# Reading the interface between an antibody Fv and an ArsR-type protein

The target is an HTH arsR-type domain-containing protein from Pseudomonadota: MHEDQAVSALSALAHAQRLRVFRALVVAGLGGLTPSVVADQLGIARNALSFHLKELARAGLVSVEQQGRNLIYRADFSRMNGLLGYLTEHCCQGTPCEVSDPGACAKR

The starting antibody Fv is: VH: QVQLVQSGAEVKKPGSSVKVSCKASGYTFTDYAISWVRQAPGQGLEYLGIIFTYLNVTNYNEKFKGRVTITADKSTSTAYMELSSLRSEDTAVYYCARGELSGFSLFFGMDVWGQGTMVTVSS VL: DVVMTQSPLSLPVTLGQPASISCRSSQSLVQNKGLTFLYWFQQRPGQSPRRLIYKVSNRDSGVPDRFSGSGSGTDFTLKISRVEAEDVGVYYCMQDLYNRVTFGQGTKLEIK

Predicted structure:
Amino acid sequence: MHEDQAVSALSALAHAQRLRVFRALVVAGLGGLTPSVVADQLGIARNALSFHLKELARAGLVSVEQQGRNLIYRADFSRMNGLLGYLTEHCCQGTPCEVSDPGACAKR
Amino acid sequence: QVQLVQSGAEVKKPGSSVKVSCKASGYTFTDYAISWVRQAPGQGLEYLGIIFTYLNVTNYNEKFKGRVTITADKSTSTAYMELSSLRSEDTAVYYCARGELSGFSLFFGMDVWGQGTMVTVSS
Amino acid sequence: DVVMTQSPLSLPVTLGQPASISCRSSQSLVQNKGLTFLYWFQQRPGQSPRRLIYKVSNRDSGVPDRFSGSGSGTDFTLKISRVEAEDVGVYYCMQDLYNRVTFGQGTKLEIK
Repeated sequence: MHEDQAVSALSALAHAQRLRVFRALVVAGLGGLTPSVVADQLGIARNALSFHLKELARAGLVSVEQQGRNLIYRADFSRMNGLLGYLTEHCCQGTPCEVSDPGACAKR
Repeated sequence: QVQLVQSGAEVKKPGSSVKVSCKASGYTFTDYAISWVRQAPGQGLEYLGIIFTYLNVTNYNEKFKGRVTITADKSTSTAYMELSSLRSEDTAVYYCARGELSGFSLFFGMDVWGQGTMVTVSS
Repeated sequence: DVVMTQSPLSLPVTLGQPASISCRSSQSLVQNKGLTFLYWFQQRPGQSPRRLIYKVSNRDSGVPDRFSGSGSGTDFTLKISRVEAEDVGVYYCMQDLYNRVTFGQGTKLEIK
């Protein structure tokens, strides 16, 4: 992942309501969610949700699949992994570190 | 001290529903997810689903989608699992387990478990 | 869904001897470099499951150092260097990649 892609993704996530939308899609896993389910679960107005989903999609953080009359939104785990990799790739002086184990670098 | 305390054993008839509670204490309830797992007598562990208590978002095992409902009450730090249209095959011990979100919810764990709730389905 | 296959399903062991339990996943459990979503649980007779190992090889607090986890990709192993009487129970591997949790069938460890 290049710096400009990382900045684009981080900029898209720098909004509290949009971050909650993204995190709901991450939690949903590979099955994704429809906009109606996201709106109901998070208590977000449909017009605001539509805008947030478009911003997340434009940054490559979510994908949309049409399944009959339903639109299914999914977090893009490849883009998410790329962002995490970019943010941590030079931790521990060029050795990748695990963000979920903050003591790992100190052991080297 | 982190604890998950579940409601007591239940005996149910086929076709009815059961709702099991899981009260959390010793930590900030909304910082962790609650998963539900069951174990039929003499059998292995089977995942039912999870609730992310901060966002009130659920994810269910497809095998149980349509029969299982998981909810949470932030004010009482309690999660609930309801299983409907009960069958004799649903006889099991039902567990709740806590999971920590790490990073972008990359792993959940099940680091602390409740004591289990026996649900018996018989006519 | 990711299928988790344990072997053996029954493991009689002499006290003081090593024990080894294998877990194989039907697909890779790696999401990102260094992140592998594989866990080991112990269930003693009549008790709730207890997490022993998270992320392949990290022991939880209070877990004796005779327990160790290893593996990568799709092949994982739990080892007990010297089995003690308190180790009797059923051992499960689990994965939670992308919130699609599945367990192995369990391995019953017994003292012979």

The site is largely helical. One stretch presents the positive charges of Arg20 and Arg23 beside the nonpolar Ala24, Val26 and Val27. Another offers Phe77, Met80 and Leu84 around the polar Asn81, while a loop supplies Glu98, Val99 and Ser100.

Binder residues carry H: for the heavy chain or L: for the light chain, and target residues have no prefix. Numbering runs sequentially along each chain, not by an antibody scheme. All structures and binding changes here are computational predictions, not observations. Each design is made from, and compared with, the incumbent: the best so far, initially the starting Fv.

## The heavy-chain loops near Arg23

Q: Verdict on H:G103L?

A: Predicted to be neutral. In CDR-H3, H:Gly103 has no consistent target contact, and the leucine only grazes Arg23. A hydrophobic side chain generally helps when it is buried, and in this setting it seems to find little to cover. The mutation is not kept.

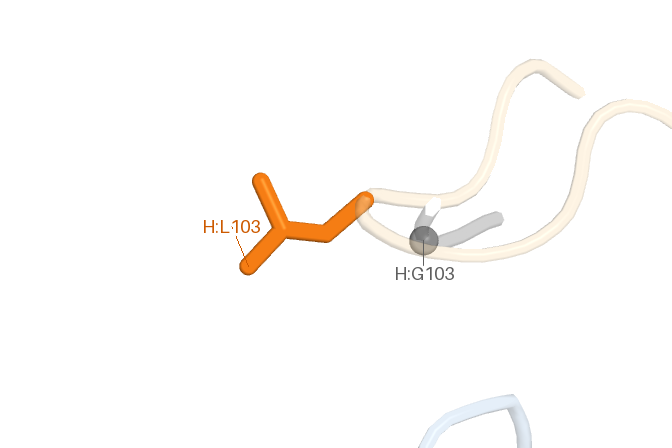
H:G103L, with no target residue near enough to draw; close-ups show the old side chain in gray, the new in orange and target residues in blue. Dashes in these pictures mark polar contacts in a single prediction; some don't hold up in repeat predictions, and the text doesn't count them.

Q: Is H:T58Y/H:L101E a neutral change as far as binding goes?

A: No, it is predicted to be detrimental. H:Thr58 in CDR-H2 just brushes Gln41, as H:Leu101 in CDR-H3 does Arg23. The variant cannot be placed reliably on the target, so its contacts are unknown. Added bulk or added charge could be responsible, but such marginal contacts do not explain the loss.

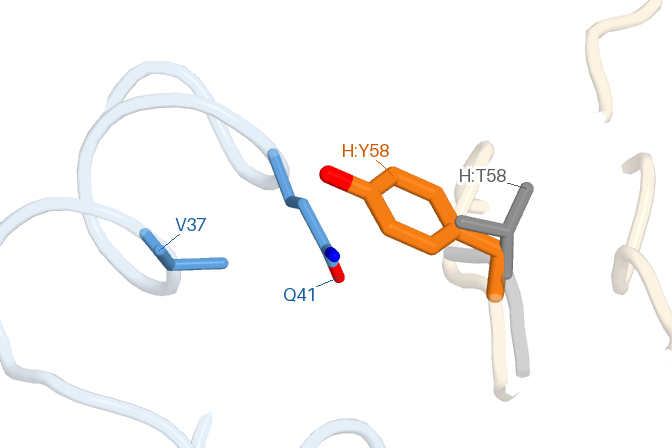
H:T58Y beside target Val37 and Gln41.

Q: Rank H:L55G against the incumbent: which binds the target more strongly?

A: The incumbent, by a wide predicted margin. H:Leu55 in CDR-H2 rests against Arg20, Arg23 and Leu42; arginine has a hydrocarbon stem that suits a leucine neighbour. No dependable pose emerges for the variant, but glycine removes the whole side chain and probably loosens the loop too.

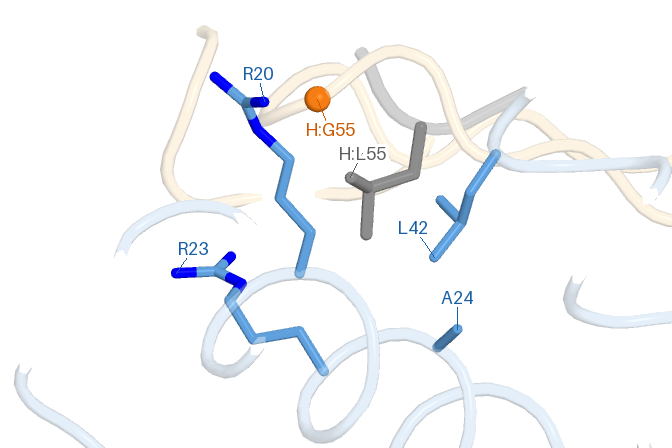
H:L55G among target Arg20, Arg23, Ala24 and Leu42.

## Around Glu98, Val27 and Phe77

Q: Verdict on L:K55T?

A: Strongly detrimental in the prediction. L:Lys55 in CDR-L2 forms a salt bridge with Glu98 and a hydrogen bond to Ser100. The variant's placement is uncertain, but threonine is uncharged and much shorter, so losing this hold on the target's loop is the likely cause.

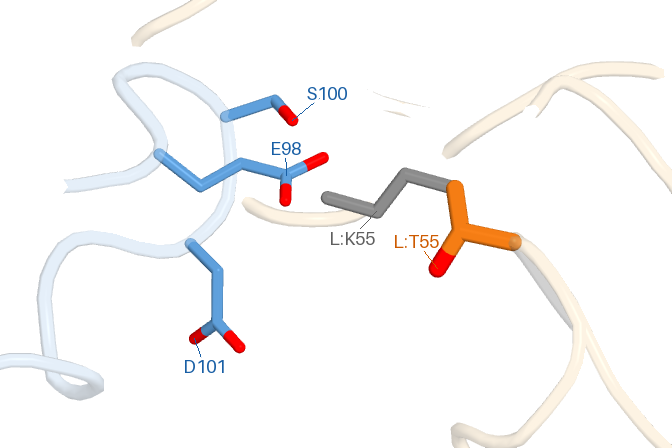
L:K55T overlaid on the incumbent's pose, with target Glu98, Ser100 and Asp101.

Q: Is H:F52K neutral for binding?

A: No, it is predicted to be highly detrimental. H:Phe52 in CDR-H2 lies against Val27. With no trustworthy structure for the variant, a reasonable inference is that lysine brings a charge to a nonpolar surface that cannot compensate for the water it must shed.

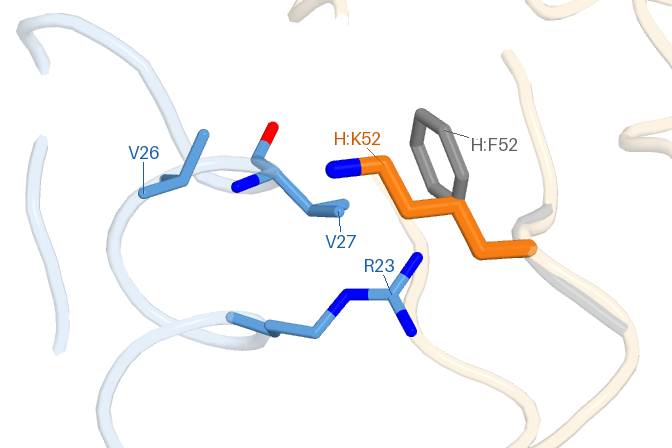
H:F52K overlaid on the incumbent's pose, with target Arg23, Val26 and Val27.

Q: Which binds more strongly, L:L35Q/L:Y98L or the incumbent?

A: The incumbent is expected to bind far more strongly. L:Leu35 in CDR-L1 leans on Glu98, and L:Tyr98 in CDR-L3 meets Leu30 and Phe77. Glutamine makes the first position polar, while leucine takes a broad aromatic face from the second. Either could weaken packing, and the variant's pose is unresolved.

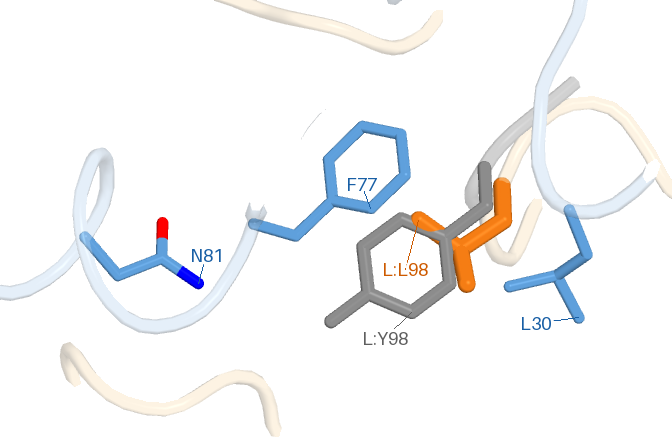
L:Y98L near target Leu30, Phe77 and Asn81.

Q: Verdict on H:S102G/H:L106G/H:F107W/L:Y98E?

A: Computed to be severely detrimental. In CDR-H3, H:Ser102 skims Ser100, H:Phe107 packs against it, and H:Leu106 has no stable contact. The new contacts cannot be assigned. Glutamate at L:98 would put a charge by nonpolar Leu30 and Phe77, but two flexible glycines and a larger ring in CDR-H3 are also suspects.

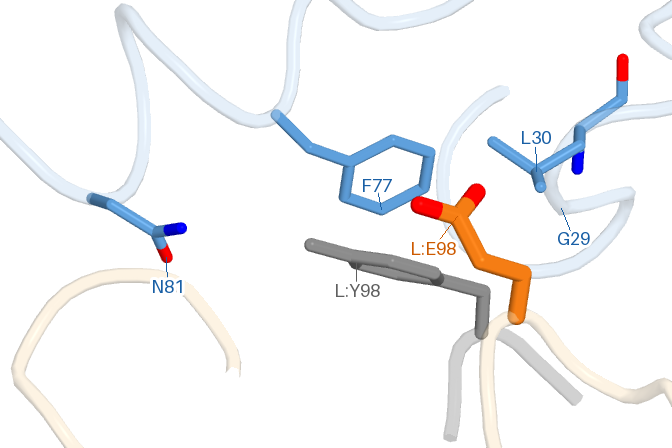
L:Y98E overlaid on the incumbent's pose, with target Gly29, Leu30, Phe77 and Asn81.

Q: Does L:Q31H leave binding unchanged?

A: No, predicted binding falls sharply. L:Gln31 in CDR-L1 sits against Asn81 and hydrogen-bonds to it through its own backbone. Histidine has the same backbone, so its short, polar ring may simply fit poorly. The variant has no reliable pose, and the old contacts do not account for so large a loss.

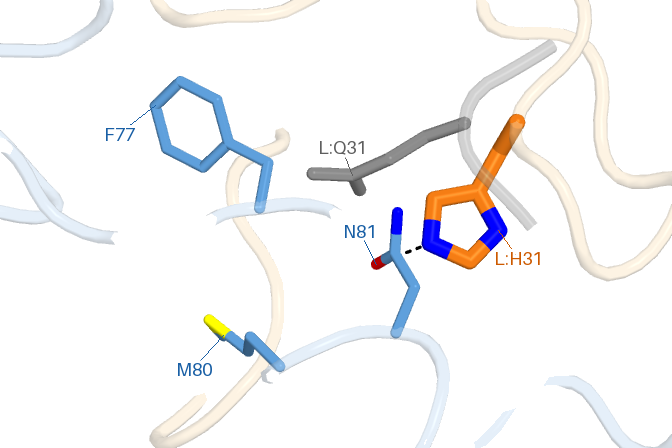
L:Q31H facing target Phe77, Met80 and Asn81.

## Across the heavy and light loops

Q: Rank H:L55F/H:V57H/L:N32T/L:N58A against the incumbent: which is stronger?

A: The incumbent is predicted to be much stronger. H:Leu55 covers Arg20, Arg23 and Leu42, while H:Val57 fits against Ala24, Val27 and Gln41. L:Asn32 contacts Asn81, and L:Asn58 in CDR-L2 has no lasting partner on the target. Two rings replacing aliphatic side chains may crowd CDR-H2, though the variant's geometry is uncertain and no mutation is isolated.

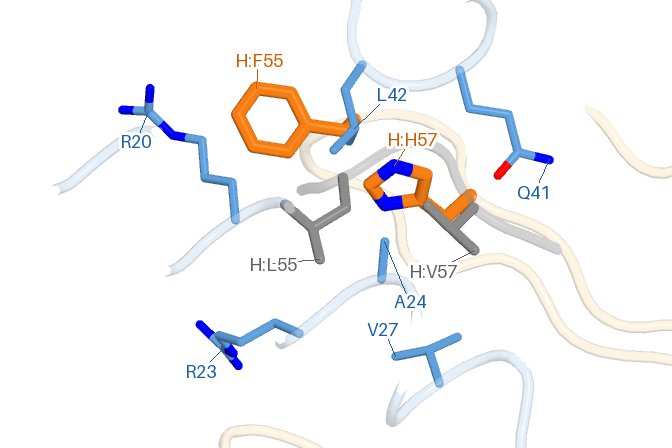
H:L55F/H:V57H overlaid on the incumbent's pose, with target Arg20, Arg23, Ala24, Val27, Gln41 and Leu42.

Q: Verdict on H:T58R/H:L101I/L:L35Y/L:R100K?

A: Very detrimental, as modelled. H:Thr58, H:Leu101 and L:Arg100 make only glancing contact with Gln41, Arg23 and Leu30, respectively. L:Leu35 has the one substantial contact, with Glu98, where tyrosine might be too bulky. The new arginine also adds positive charge to a loop facing target arginines. Without a settled pose, both explanations remain guesses.

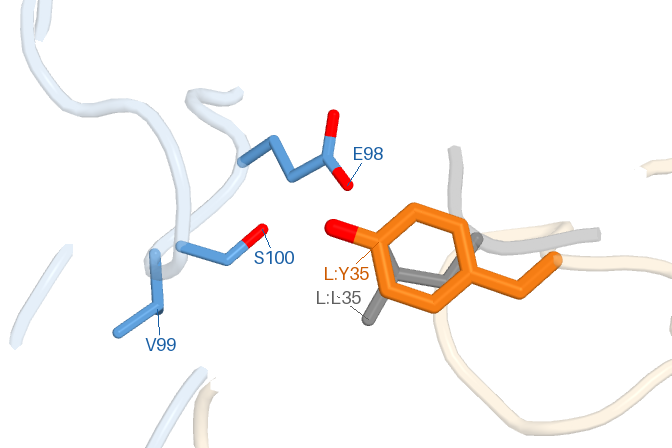
L:L35Y beside target Glu98, Val99 and Ser100.

Q: Is H:S105L/H:L106G/L:D96N/L:Y98E a neutral change?

A: No, it is expected to weaken binding. H:Ser105 and H:Leu106 in CDR-H3 and L:Asp96 in CDR-L3 lack steady target contacts; only L:Tyr98 engages, at Leu30 and Phe77. Trading that ring for a carboxylate is again a plausible cost. The new arrangement is unclear, however, and the other mutations could alter loop shape.

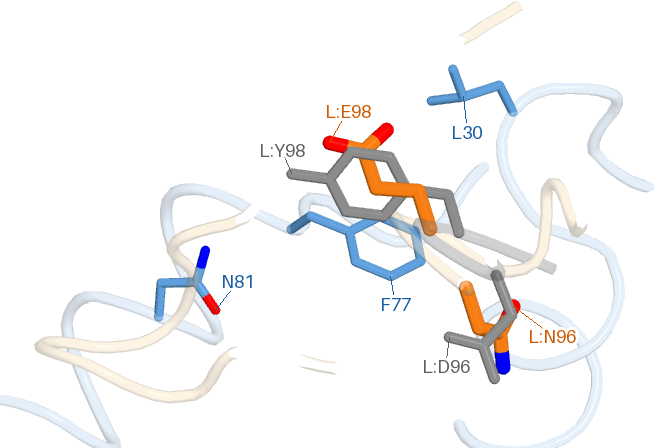
L:Y98E/L:D96N with target Leu30, Phe77 and Asn81.

Q: Between H:F52L/H:L106G/L:Q31F/L:Y98E and the incumbent, which binds more strongly?

A: The incumbent, according to the prediction, so the starting Fv still stands. The mutations change the side chains facing Val27, Asn81, Leu30 and Phe77, and no convincing pose results. All three designs containing L:Y98E lose, but each also contains H:L106G, so the two cannot be separated. Nor does this result show what H:F52L or L:Q31F does alone.

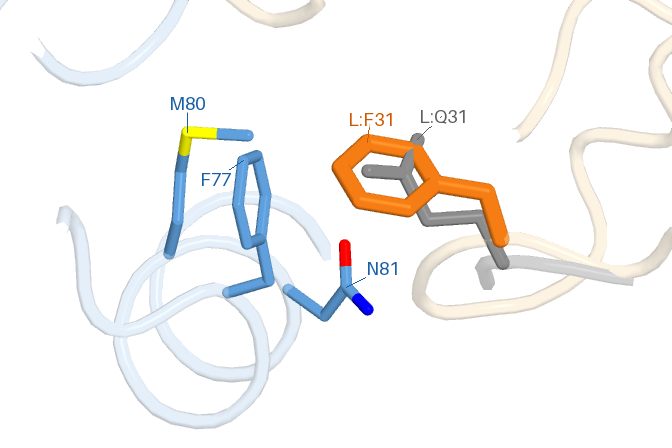
L:Q31F overlaid on the incumbent's pose, with target Phe77, Met80 and Asn81.

## The helical surface from Arg23 to Leu84

Q: Verdict on H:F52A?

A: Predicted to be beneficial. Alanine packs against Val27 just as phenylalanine does, so the contact needs no ring. Taken with the lysine result, this suggests a position that prefers something small and nonpolar, perhaps because less bulk lets nearby loops settle. The unchanged contact does not itself explain the gain. H:F52A is carried forward in the new incumbent.

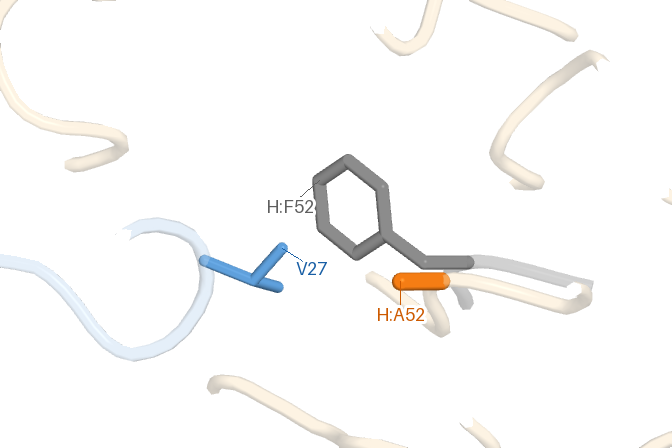
H:F52A next to target Val27.

Q: Is H:Y54D/H:S105G neutral as far as binding goes?

A: No, it brings a large predicted benefit. In CDR-H2, H:Tyr54 rests on Arg23, whereas aspartate forms a salt bridge with it. In CDR-H3, H:Gly105 lightly touches Arg23, Val26 and Val27, where serine has no steady contact.

Other contacts shift too. H:Phe107 gains packing against Val27, the hydrogen bond from L:Asn99 moves from the backbone of Val27 to that of Val26, and L:Gln31 loses its backbone bond to Asn81. Charge pairing and a closer approach of CDR-H3 may both contribute, but neither is tested alone. Both mutations join H:F52A in the incumbent.

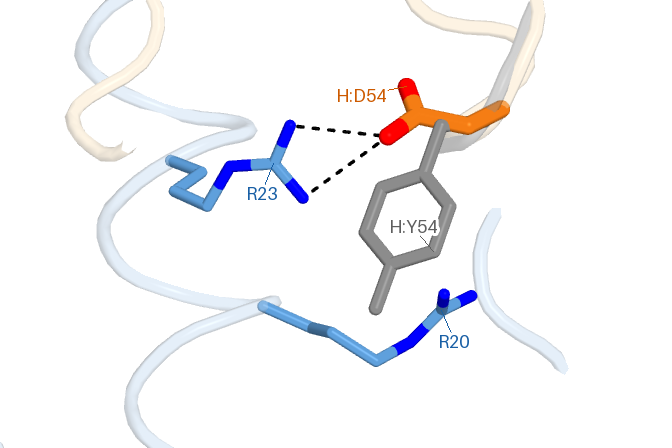
H:Y54D with target Arg20 and Arg23.

Q: Rank H:L55F/H:F104Q against the incumbent: which binds more strongly?

A: The incumbent, and the computed gap is large. H:Phe104 in CDR-H3 occupies a hydrophobic patch formed by Leu13, Phe22 and Leu84, which polar glutamine should suit poorly. H:L55F again replaces the leucine lying on Arg20, Arg23 and Leu42 with a bulkier ring. The variant cannot be positioned with confidence, and either mutation or both may be responsible. Neither is kept.

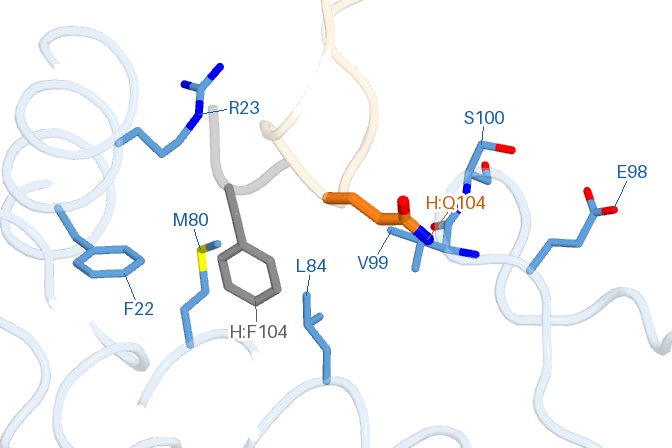
H:F104Q overlaid on the incumbent's pose, with target residues including Phe22, Arg23, Met80 and Leu84.

Q: Verdict on H:L101V/H:G103L/H:G105A/L:Q31F?

A: Beneficial, as computed. H:Val101 gives up the leucine's faint contacts with Arg23 and Val27. H:Leu103 packs against Leu84 and Val99, in place of the glycine's backbone hydrogen bond to Arg23, and H:Ala105 turns light touches into packing against Arg23 and Val26. Where L:Gln31 contacts and hydrogen-bonds to Asn81, L:Phe31 spreads across Phe77, Met80 and Asn81 and bonds to the last through its backbone. L:Asn32 also gains a hydrogen bond to Asn81, while H:Phe104 adds packing with Met80 and H:Asn59 with Val27.

Broader hydrophobic coverage probably explains the gain, though no single mutation can claim it. H:G103L is neutral in the starting Fv and L:Q31F appears in a losing design, so a mutation must be judged with its surroundings. All four are kept.

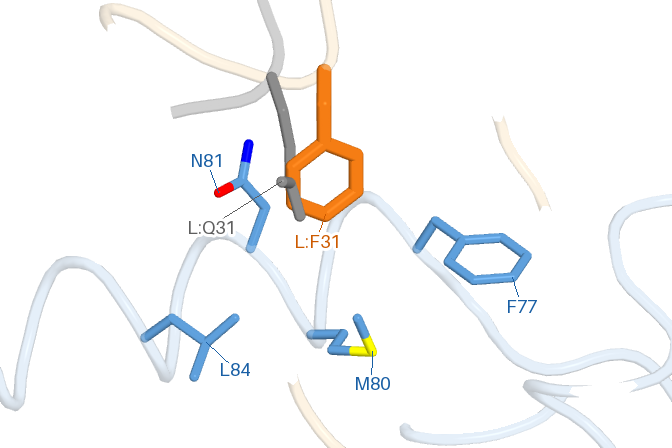
L:Q31F with target Phe77, Met80, Asn81 and Leu84.

## The whole interface

The best design carries H:F52A/H:Y54D/H:L101V/H:G103L/H:S105A/L:Q31F. Its interface is modelled with confidence, and it is predicted to bind far better than the starting Fv.

Its sequence is: VH: QVQLVQSGAEVKKPGSSVKVSCKASGYTFTDYAISWVRQAPGQGLEYLGIIATDLNVTNYNEKFKGRVTITADKSTSTAYMELSSLRSEDTAVYYCARGEVSLFALFFGMDVWGQGTMVTVSS VL: DVVMTQSPLSLPVTLGQPASISCRSSQSLVFNKGLTFLYWFQQRPGQSPRRLIYKVSNRDSGVPDRFSGSGSGTDFTLKISRVEAEDVGVYYCMQDLYNRVTFGQGTKLEIK

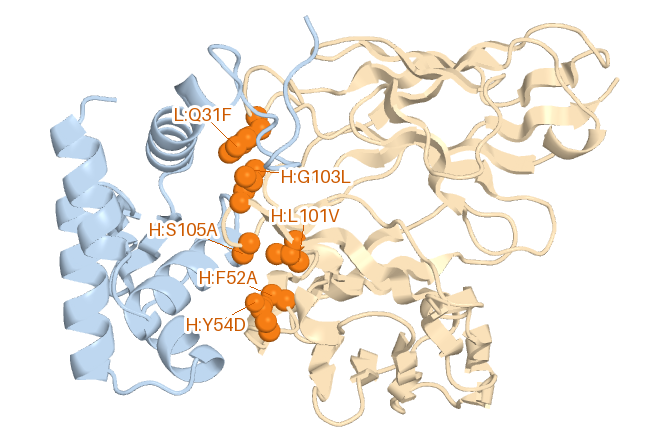
The final complex, with the target pale blue, the binder pale orange and side chains that differ from the start as orange spheres.

The predictions favor a binder that covers the target's nonpolar helical surfaces and pairs with the charges beside them. That means aromatic rings at H:104, L:31 and L:98, aliphatic side chains at H:55, H:57 and H:103, and small residues at H:52 and H:105, near Val26 and Val27. An acid at H:54 meets Arg23, a lysine at L:55 meets Glu98, and asparagines at H:59, L:32 and L:99 supply hydrogen bonds.

Single mutations argue against lysine at H:52, glycine at H:55, threonine at L:55 and histidine at L:31. Less certainly, since the evidence comes from combinations, the predictions also favor keeping bulky rings out of H:55 and H:57, glycine out of H:106, and charged or strongly polar side chains away from the hydrophobic patches under H:104 and L:98.